The binder covered an exposed β-strand edge on its target, a putative ovule protein from lamiids, along with a largely hydrophobic patch beside that edge and the loop leading into it. It was a 63-residue minibinder, changed step by step, with each variant built on the running best and compared with it. Nothing here was measured: every structure and every effect on binding came from computational prediction.

Target sequence: MSLDKERGLLYSGSWDKTLKVWRLSDSKCLESINAHQDAINSVVVGFDGLVFTGSADGTVKAWRRELVGNSAKHVLVETLLKQDNAVTSLAVNAAAATVYAGSSDGLVNFWERQKHFLEYGGALRGHKLAVLCVALLVIWY

Starting binder sequence: MYVYVLAEAGDGYIEVYESDDDGRRWRLILTTKDPDELRRLLRRIIRRHRRRRRRRRRRRRRR

Co-folded model of the target and the binder:
């Protein structure tokens, strides 16, 4: 699960492939999105209004909440795929507009937000086995 | 900006990568299964950056 305090929203991803959006004030489920073709392993609130989902289907998807008519809905903005390996964990550095994804092939891939897209920035390579968890520590002055 | 990525794999090893240039260049600074070694590294990192932040604030504030 991931919390967006500013918007008052909670995000949950499920092994049943759905992304659910909840309103914090009353716990109402506002949306249930068939987001991926396999289990959602990680959901993180990101930057630039984006939320990221990582799935066993090998993709990271970026979603944005937009006004569609009189209601707000999350729409798919971009699908990030580097290799066809399960995405196991996500972490975000909002200050650098960068998302990191742990992969079942042992890599940590990362993408950096450009003006209108997310650009593949590279991979951290050291593990031979699946990366299970990724965490960040960010320090600036 | 300093960024640290901690990545744990299925064999229990944790790798710690450091960037001092906002994620442009990376170096591996630790590979360990020992939680005490990881904790010691993290304490050193936090302590080092607290000292740097204090020194930078004193210089910027003008006494």
């Amino acid at each position: 699960m991931s919390l967006d305090k500013e918007r008052g929203l909670l995000y949950s991803g499920s092994w049943d492939k759905t992304l659910k959006v909840w309103r914090l004030s009353d716990s109402k489920c506002l949306e249930s999105i068939n987001a991926h073709q396999d289990a959602i392993n990680s959901v993180v609130v990101g930057f630039d209004g984006l939320v990221f989902t990582g799935s066993a289907d090998g993709t990271v998807k970026a979603w944005r909440r937009e006004l569609v008519g009189n209601s707000a809905k999350h729409v798919l903005v971009e699908t990030l795929l580097k290799q066809d390996n399960a995405v196991t964990s996500l972490a975000v550095n909002a200050a650098a507009a960068t998302v990191y994804a742990g992969s079942s092939d042992g890599l940590v891939n990362f993408w950096e937000r450009q003006k209108h897209f997310l650009e593949y920035g590279g991979a951290l390579r050291g593990h031979k086995l699946a990366v299970l968890c990724v965490a960040l520590l960010v320090i600036w002055y | 900006m300093y960024v640290y990525v901690l990545a744990e794999a299925g064999d229990g090893y944790i790798e710690v990568y450091e960037s001092d240039d906002d994620g442009r260049r990376w170096r591996l600074i630790l590979t360990t299964k020992d939680p005490d070694e990881l904790r010691r590294l993290l304490r050193r990192i936090i302590r080092r950056h607290r000292r740097r932040r204090r020194r930078r604030r004193r210089r910027r504030r003008r006494r």

In the starting design, the binder's first strand paired with the target through backbone hydrogen bonds, running from binder Y2 opposite target I139 to binder E8 opposite target L132 and C133. Binder V5, Y17 and W26 gathered around target L124, while the binder's helix lay against target Y141.

## Variant 1: L6Q+A9T

Predicted affinity decreased with L6Q+A9T. Binder Q6 kept the backbone hydrogen bond to target A135, but whereas A9 had rested against target H127, T9 only grazed that loop. Binder A7 also lost its hydrogen bond to H127. Either the polar glutamine or the branched threonine could have been responsible, and the starting design was retained.

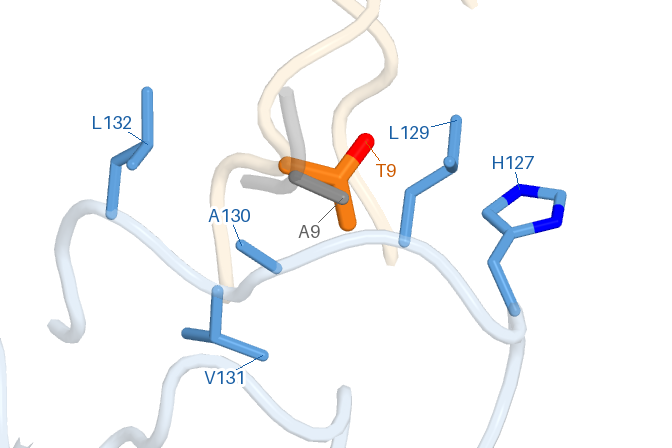
A9T beside target H127 and L129 to L132, with the old side chain in gray, the new one in orange and target residues in blue. Here and below, any dashes link polar atoms that lie close in one sampled model; the text counts only contacts that most of the models share.

## Variant 2: M1N+Y17H

M1N+Y17H was expected to reduce affinity and was dropped. Binder M1 had nestled among target A95, A96, V138 and W140. Of these, the shorter, polar asparagine touched only W140, though it added a hydrogen bond to the Y141 backbone. Binder H17 stayed against target L124 but lost tyrosine's hydrogen bond to the G126 backbone. Both changes shed nonpolar surface, a plausible cost.

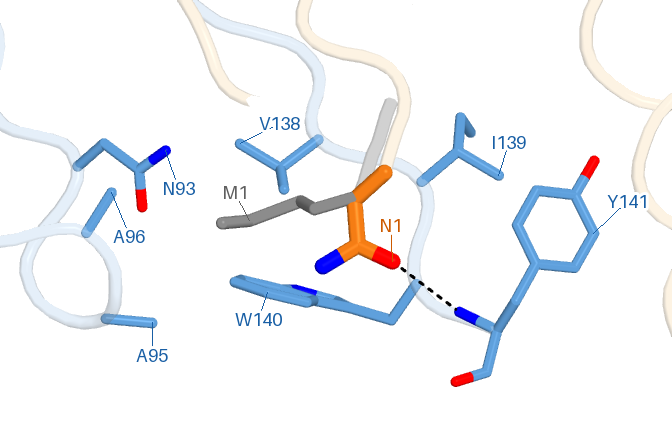
M1N among target A95, A96, V138, W140 and Y141.

## Variant 3: Y17V

Y17V caused a large drop in predicted affinity. Binder Y17 had reached target L124 and the G126 backbone, but with valine the binder could not be placed reliably, so its new contacts were unknown. Valine may simply have been too short to fill the space of an aromatic ring.

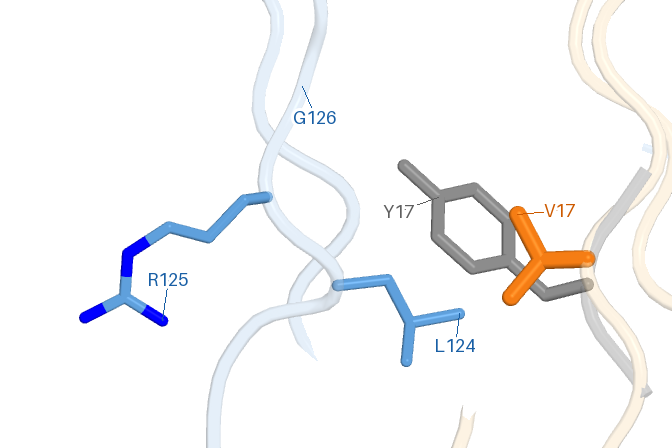
Y17V with target L124, R125 and G126.

## Variant 4: E8F+A9Y

With E8F+A9Y, predicted affinity increased, and this variant became the running best. Binder F8 preserved the backbone pairing and added contact with target C133. Binder Y9 still touched target H127, as alanine had, but also reached V131 and G106, hydrogen bonding to the latter's backbone.

Nearby, binder D11 and Y13 engaged target H127 as A7 and E15 let go of it, and binder L6 settled against target A135. The new rings probably buried more surface, though their separate contributions could not be told apart here.

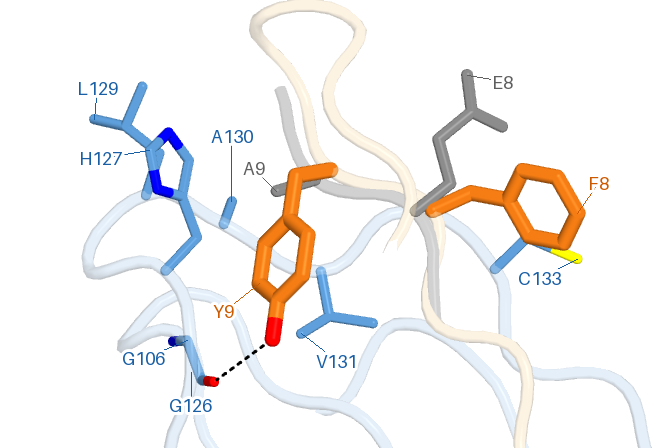
E8F and A9Y with target G106, H127, V131 and C133.

## Variant 5: F8N+Y13H

The pair F8N+Y13H lowered predicted affinity. Binder N8 held the backbone bonds to target L132 and C133 but lacked phenylalanine's close fit against C133. Binder H13 met target H127, as tyrosine had, although the hydrogen bond from binder D11 to H127 disappeared. Losing the ring at position 8 was a likely cause, but the histidine may have shared the cost.

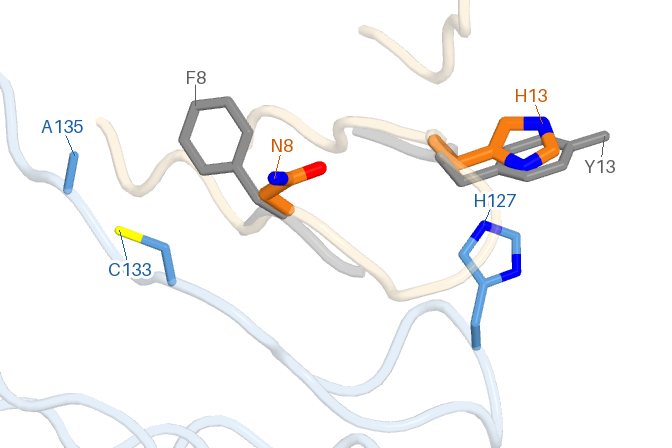
F8N and Y13H with target H127, C133 and A135.

## Variant 6: V5M

V5M was expected to reduce affinity sharply. Binder V5 had fitted among target Y100, L124 and L136, whereas methionine left Y100 and extended to V108 and V134. Binder L6, Y9 and D11 also lost interactions with target A135, G106 and H127, respectively. This suggested a snug site, where a longer side chain unsettled its neighbours despite being hydrophobic.

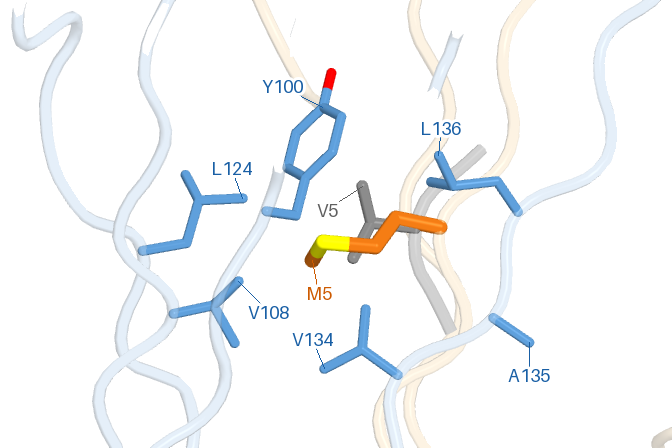
V5M among target Y100, V108, L124, V134 and L136.

## Variant 7: L6W

Predicted affinity fell steeply with L6W. Both leucine and tryptophan lay against target A135 and hydrogen bonded to it through the backbone, so the contacts did not explain the loss. The bulky indole ring may have been hard to accommodate in the middle of the paired strand.

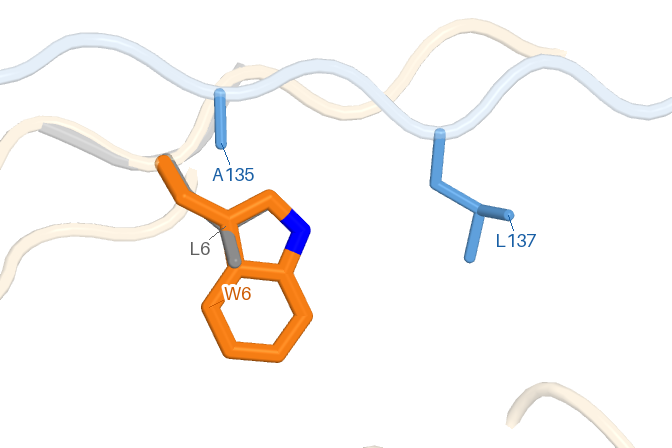
L6W beside target A135 and L137.

## Variant 8: Y4D+V5S

Y4D+V5S greatly decreased predicted affinity and left no dependable model of the complex. Binder Y4 had leaned on target L137, and V5 had occupied the patch formed by target Y100, L124 and L136. Aspartate and serine are small and favor water, so they presumably covered these nonpolar surfaces poorly. Both also suit β-strands less well than the residues they replaced.

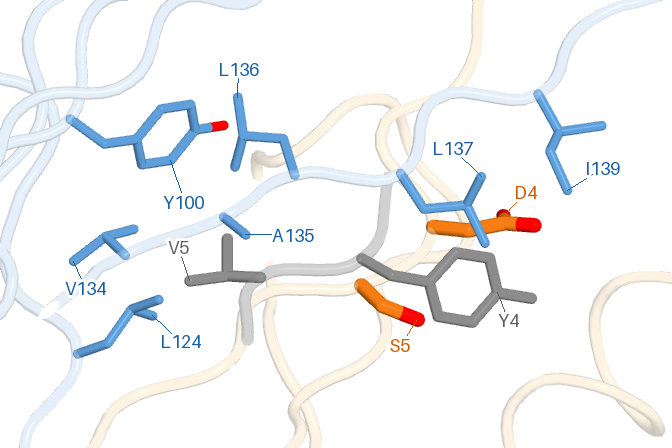
Y4D and V5S laid onto the earlier design's pose, with target Y100, L124, L136 and L137.

## Variant 9: Y2F

Y2F left predicted affinity about the same and was not carried forward. Binder F2 maintained the backbone bond to target I139 but gave up tyrosine's contact with Y141. Neither that contact nor the hydroxyl group appeared to matter much.

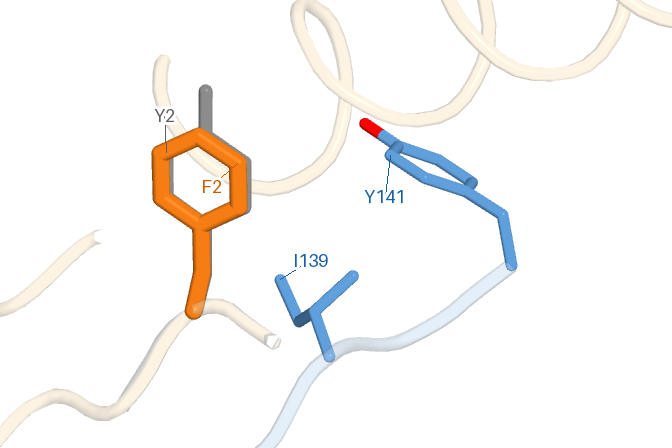
Y2F beside target I139 and Y141.

## Variant 10: D11N

Expected affinity was essentially unchanged by D11N, so aspartate stayed. Binder N11 remained against target L129 but lost the hydrogen bond to H127. Meanwhile, binder Y9 exchanged its close fit against target G106 for a hydrogen bond to the G126 backbone, and binder E15 regained contact with H127. These shifts may have balanced out.

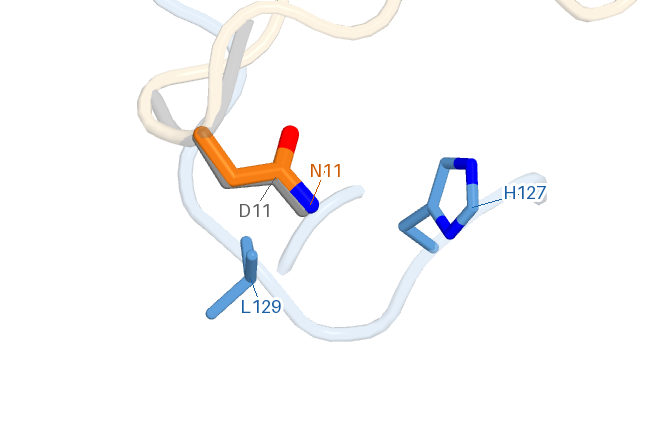
D11N with target H127 and L129.

## Variant 11: L6R

L6R was expected to reduce affinity severely. Binder L6 had paired with target A135 and rested against it, but the arginine variant yielded no trustworthy bound arrangement. Together with the glutamine and tryptophan results, this suggested that the position suited a medium-sized nonpolar side chain.

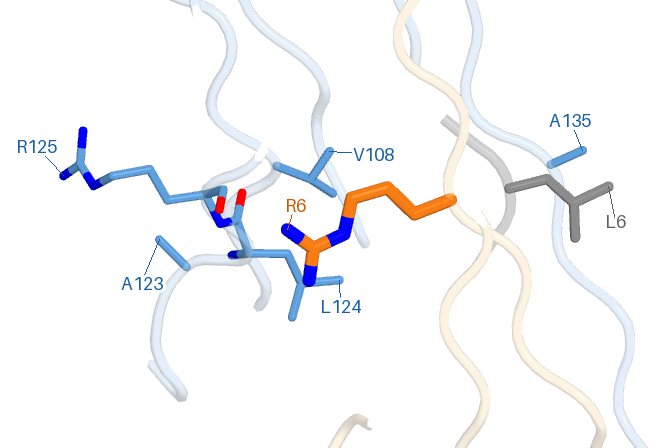
L6R laid onto the earlier design's pose, with target V108, A123, L124, R125 and A135.

## Variant 12: F8D

F8D brought a large decrease in predicted affinity. Binder D8 still paired with target L132 and C133 and still touched C133, while binder D11 lost its hydrogen bond to target H127. That loss had been tolerated in D11N, so the contacts alone were a poor explanation. A negative charge may have been costly in this nonpolar setting, consistent with the earlier gain when E8 was replaced.

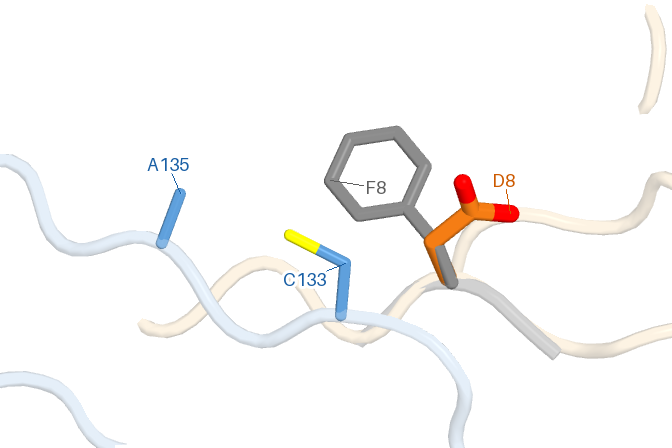
F8D beside target C133 and A135.

## Variant 13: Y2R

Y2R decreased predicted affinity. Binder R2 kept the backbone bond to target I139 and lost contact with Y141, just as phenylalanine had without penalty. This time, however, binder H49 also lost its hydrogen bond to target Y141. An aromatic ring at position 2 may have helped hold this end of the interface in place.

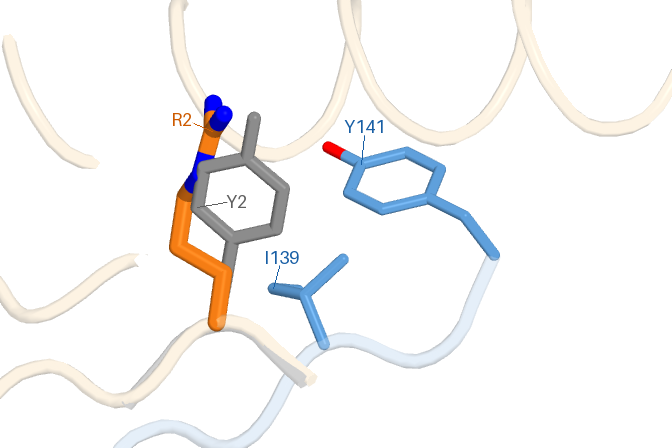
Y2R with target I139 and Y141.

## Variant 14: Y17W

Y17W was expected to enhance affinity and joined E8F+A9Y in the running best. Binder Y17 had touched target L124 and hydrogen bonded to the R125 and G126 backbone. Tryptophan gave up those bonds but spread across L124 and R125, and binder Y9 gained contact with target L129. Given the losses with valine and the histidine-containing pair, a broad aromatic face seemed more valuable here than tyrosine's hydrogen bonds.

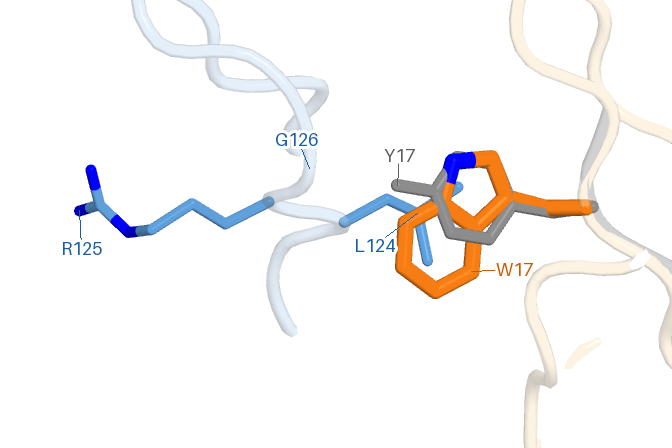
Y17W beside target L124, R125 and G126.

## Variant 15: G10S

Predicted affinity rose with G10S, which was carried forward. Binder G10 had offered only a backbone hydrogen bond to target A130. Serine preserved it and also reached target L132. Besides adding contact, replacing a flexible glycine may have steadied the binder's loop.

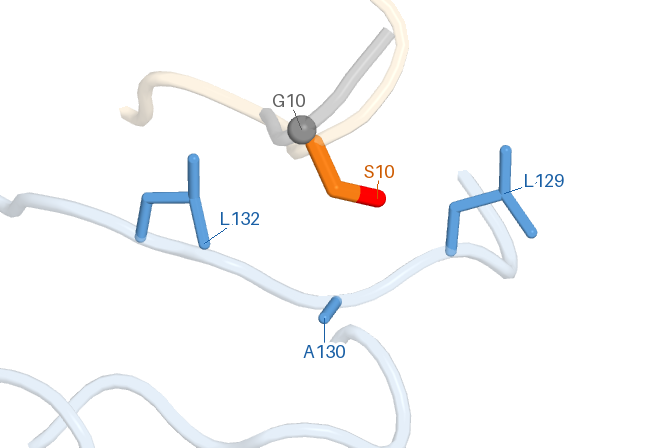
G10S with target L129, A130 and L132.

## Variant 16: R24K

R24K made no appreciable difference to predicted affinity and was not kept. Binder R24, in a loop, had no consistent partner on the target, whereas lysine formed a salt bridge with target E112. Exposed charge pairs often gain little over their interactions with water, which may have been the case here.

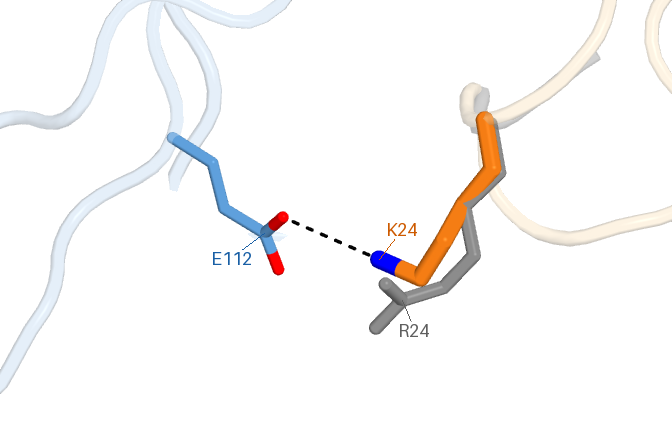
R24K with target E112.

## Variant 17: S10L

With S10L, predicted affinity held about level, and serine was retained. Binder L10 made the same backbone bond to target A130 and likewise touched L132. Having a side chain here apparently counted for more than its size or polarity.

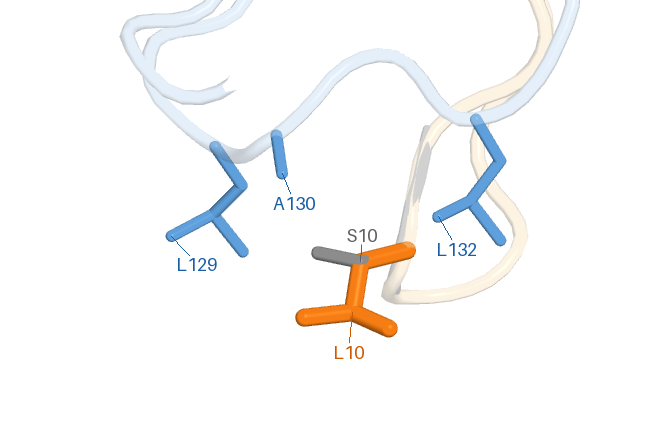
S10L beside target L129, A130 and L132.

## The resulting design and what the target favored

The best design overall carried E8F+A9Y+G10S+Y17W. Its predicted affinity was far higher than that of the starting design, and its interface was modelled with confidence.

Final binder sequence: MYVYVLAFYSDGYIEVWESDDDGRRWRLILTTKDPDELRRLLRRIIRRHRRRRRRRRRRRRRR

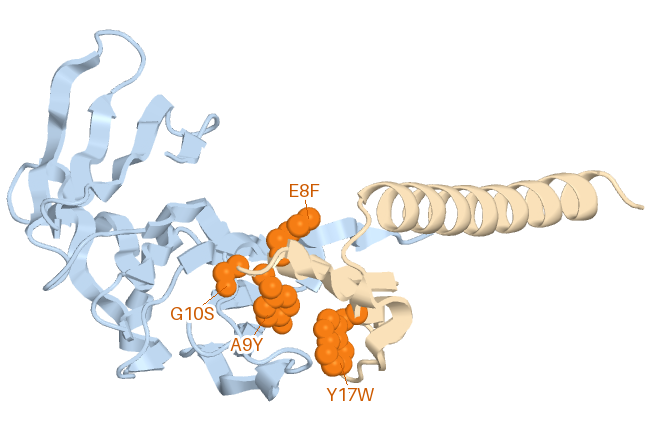
The whole final complex, with the target in pale blue, the binder in pale orange and the side chains that differ from the start as orange spheres.

The predictions favored a binder strand paired with target residues L132 to I139 and carrying nonpolar side chains of the right size. That meant compact valine at binder position 5, facing target Y100, L124 and L136, and leucine at position 6 beside target A135. Aromatic rings were favored at binder position 2 and, taken together, at positions 8 and 9, against target C133 and the H127 loop. Beyond the strand, tryptophan did best at binder position 17, over target L124 and R125, while serine or leucine served at position 10. Binder M1 and Y4 were changed only in pairs, and W26 and the helix were never varied, so their individual importance remained open.

The predictions argued against charge at binder positions 2, 6 and 8, small polar residues at 4 and 5 together, extra bulk at 5 or 6, and a small side chain at 17. Gaining or losing a peripheral polar contact often mattered little. Above all, they favored intact backbone pairing flanked by well-fitted hydrophobic and aromatic side chains.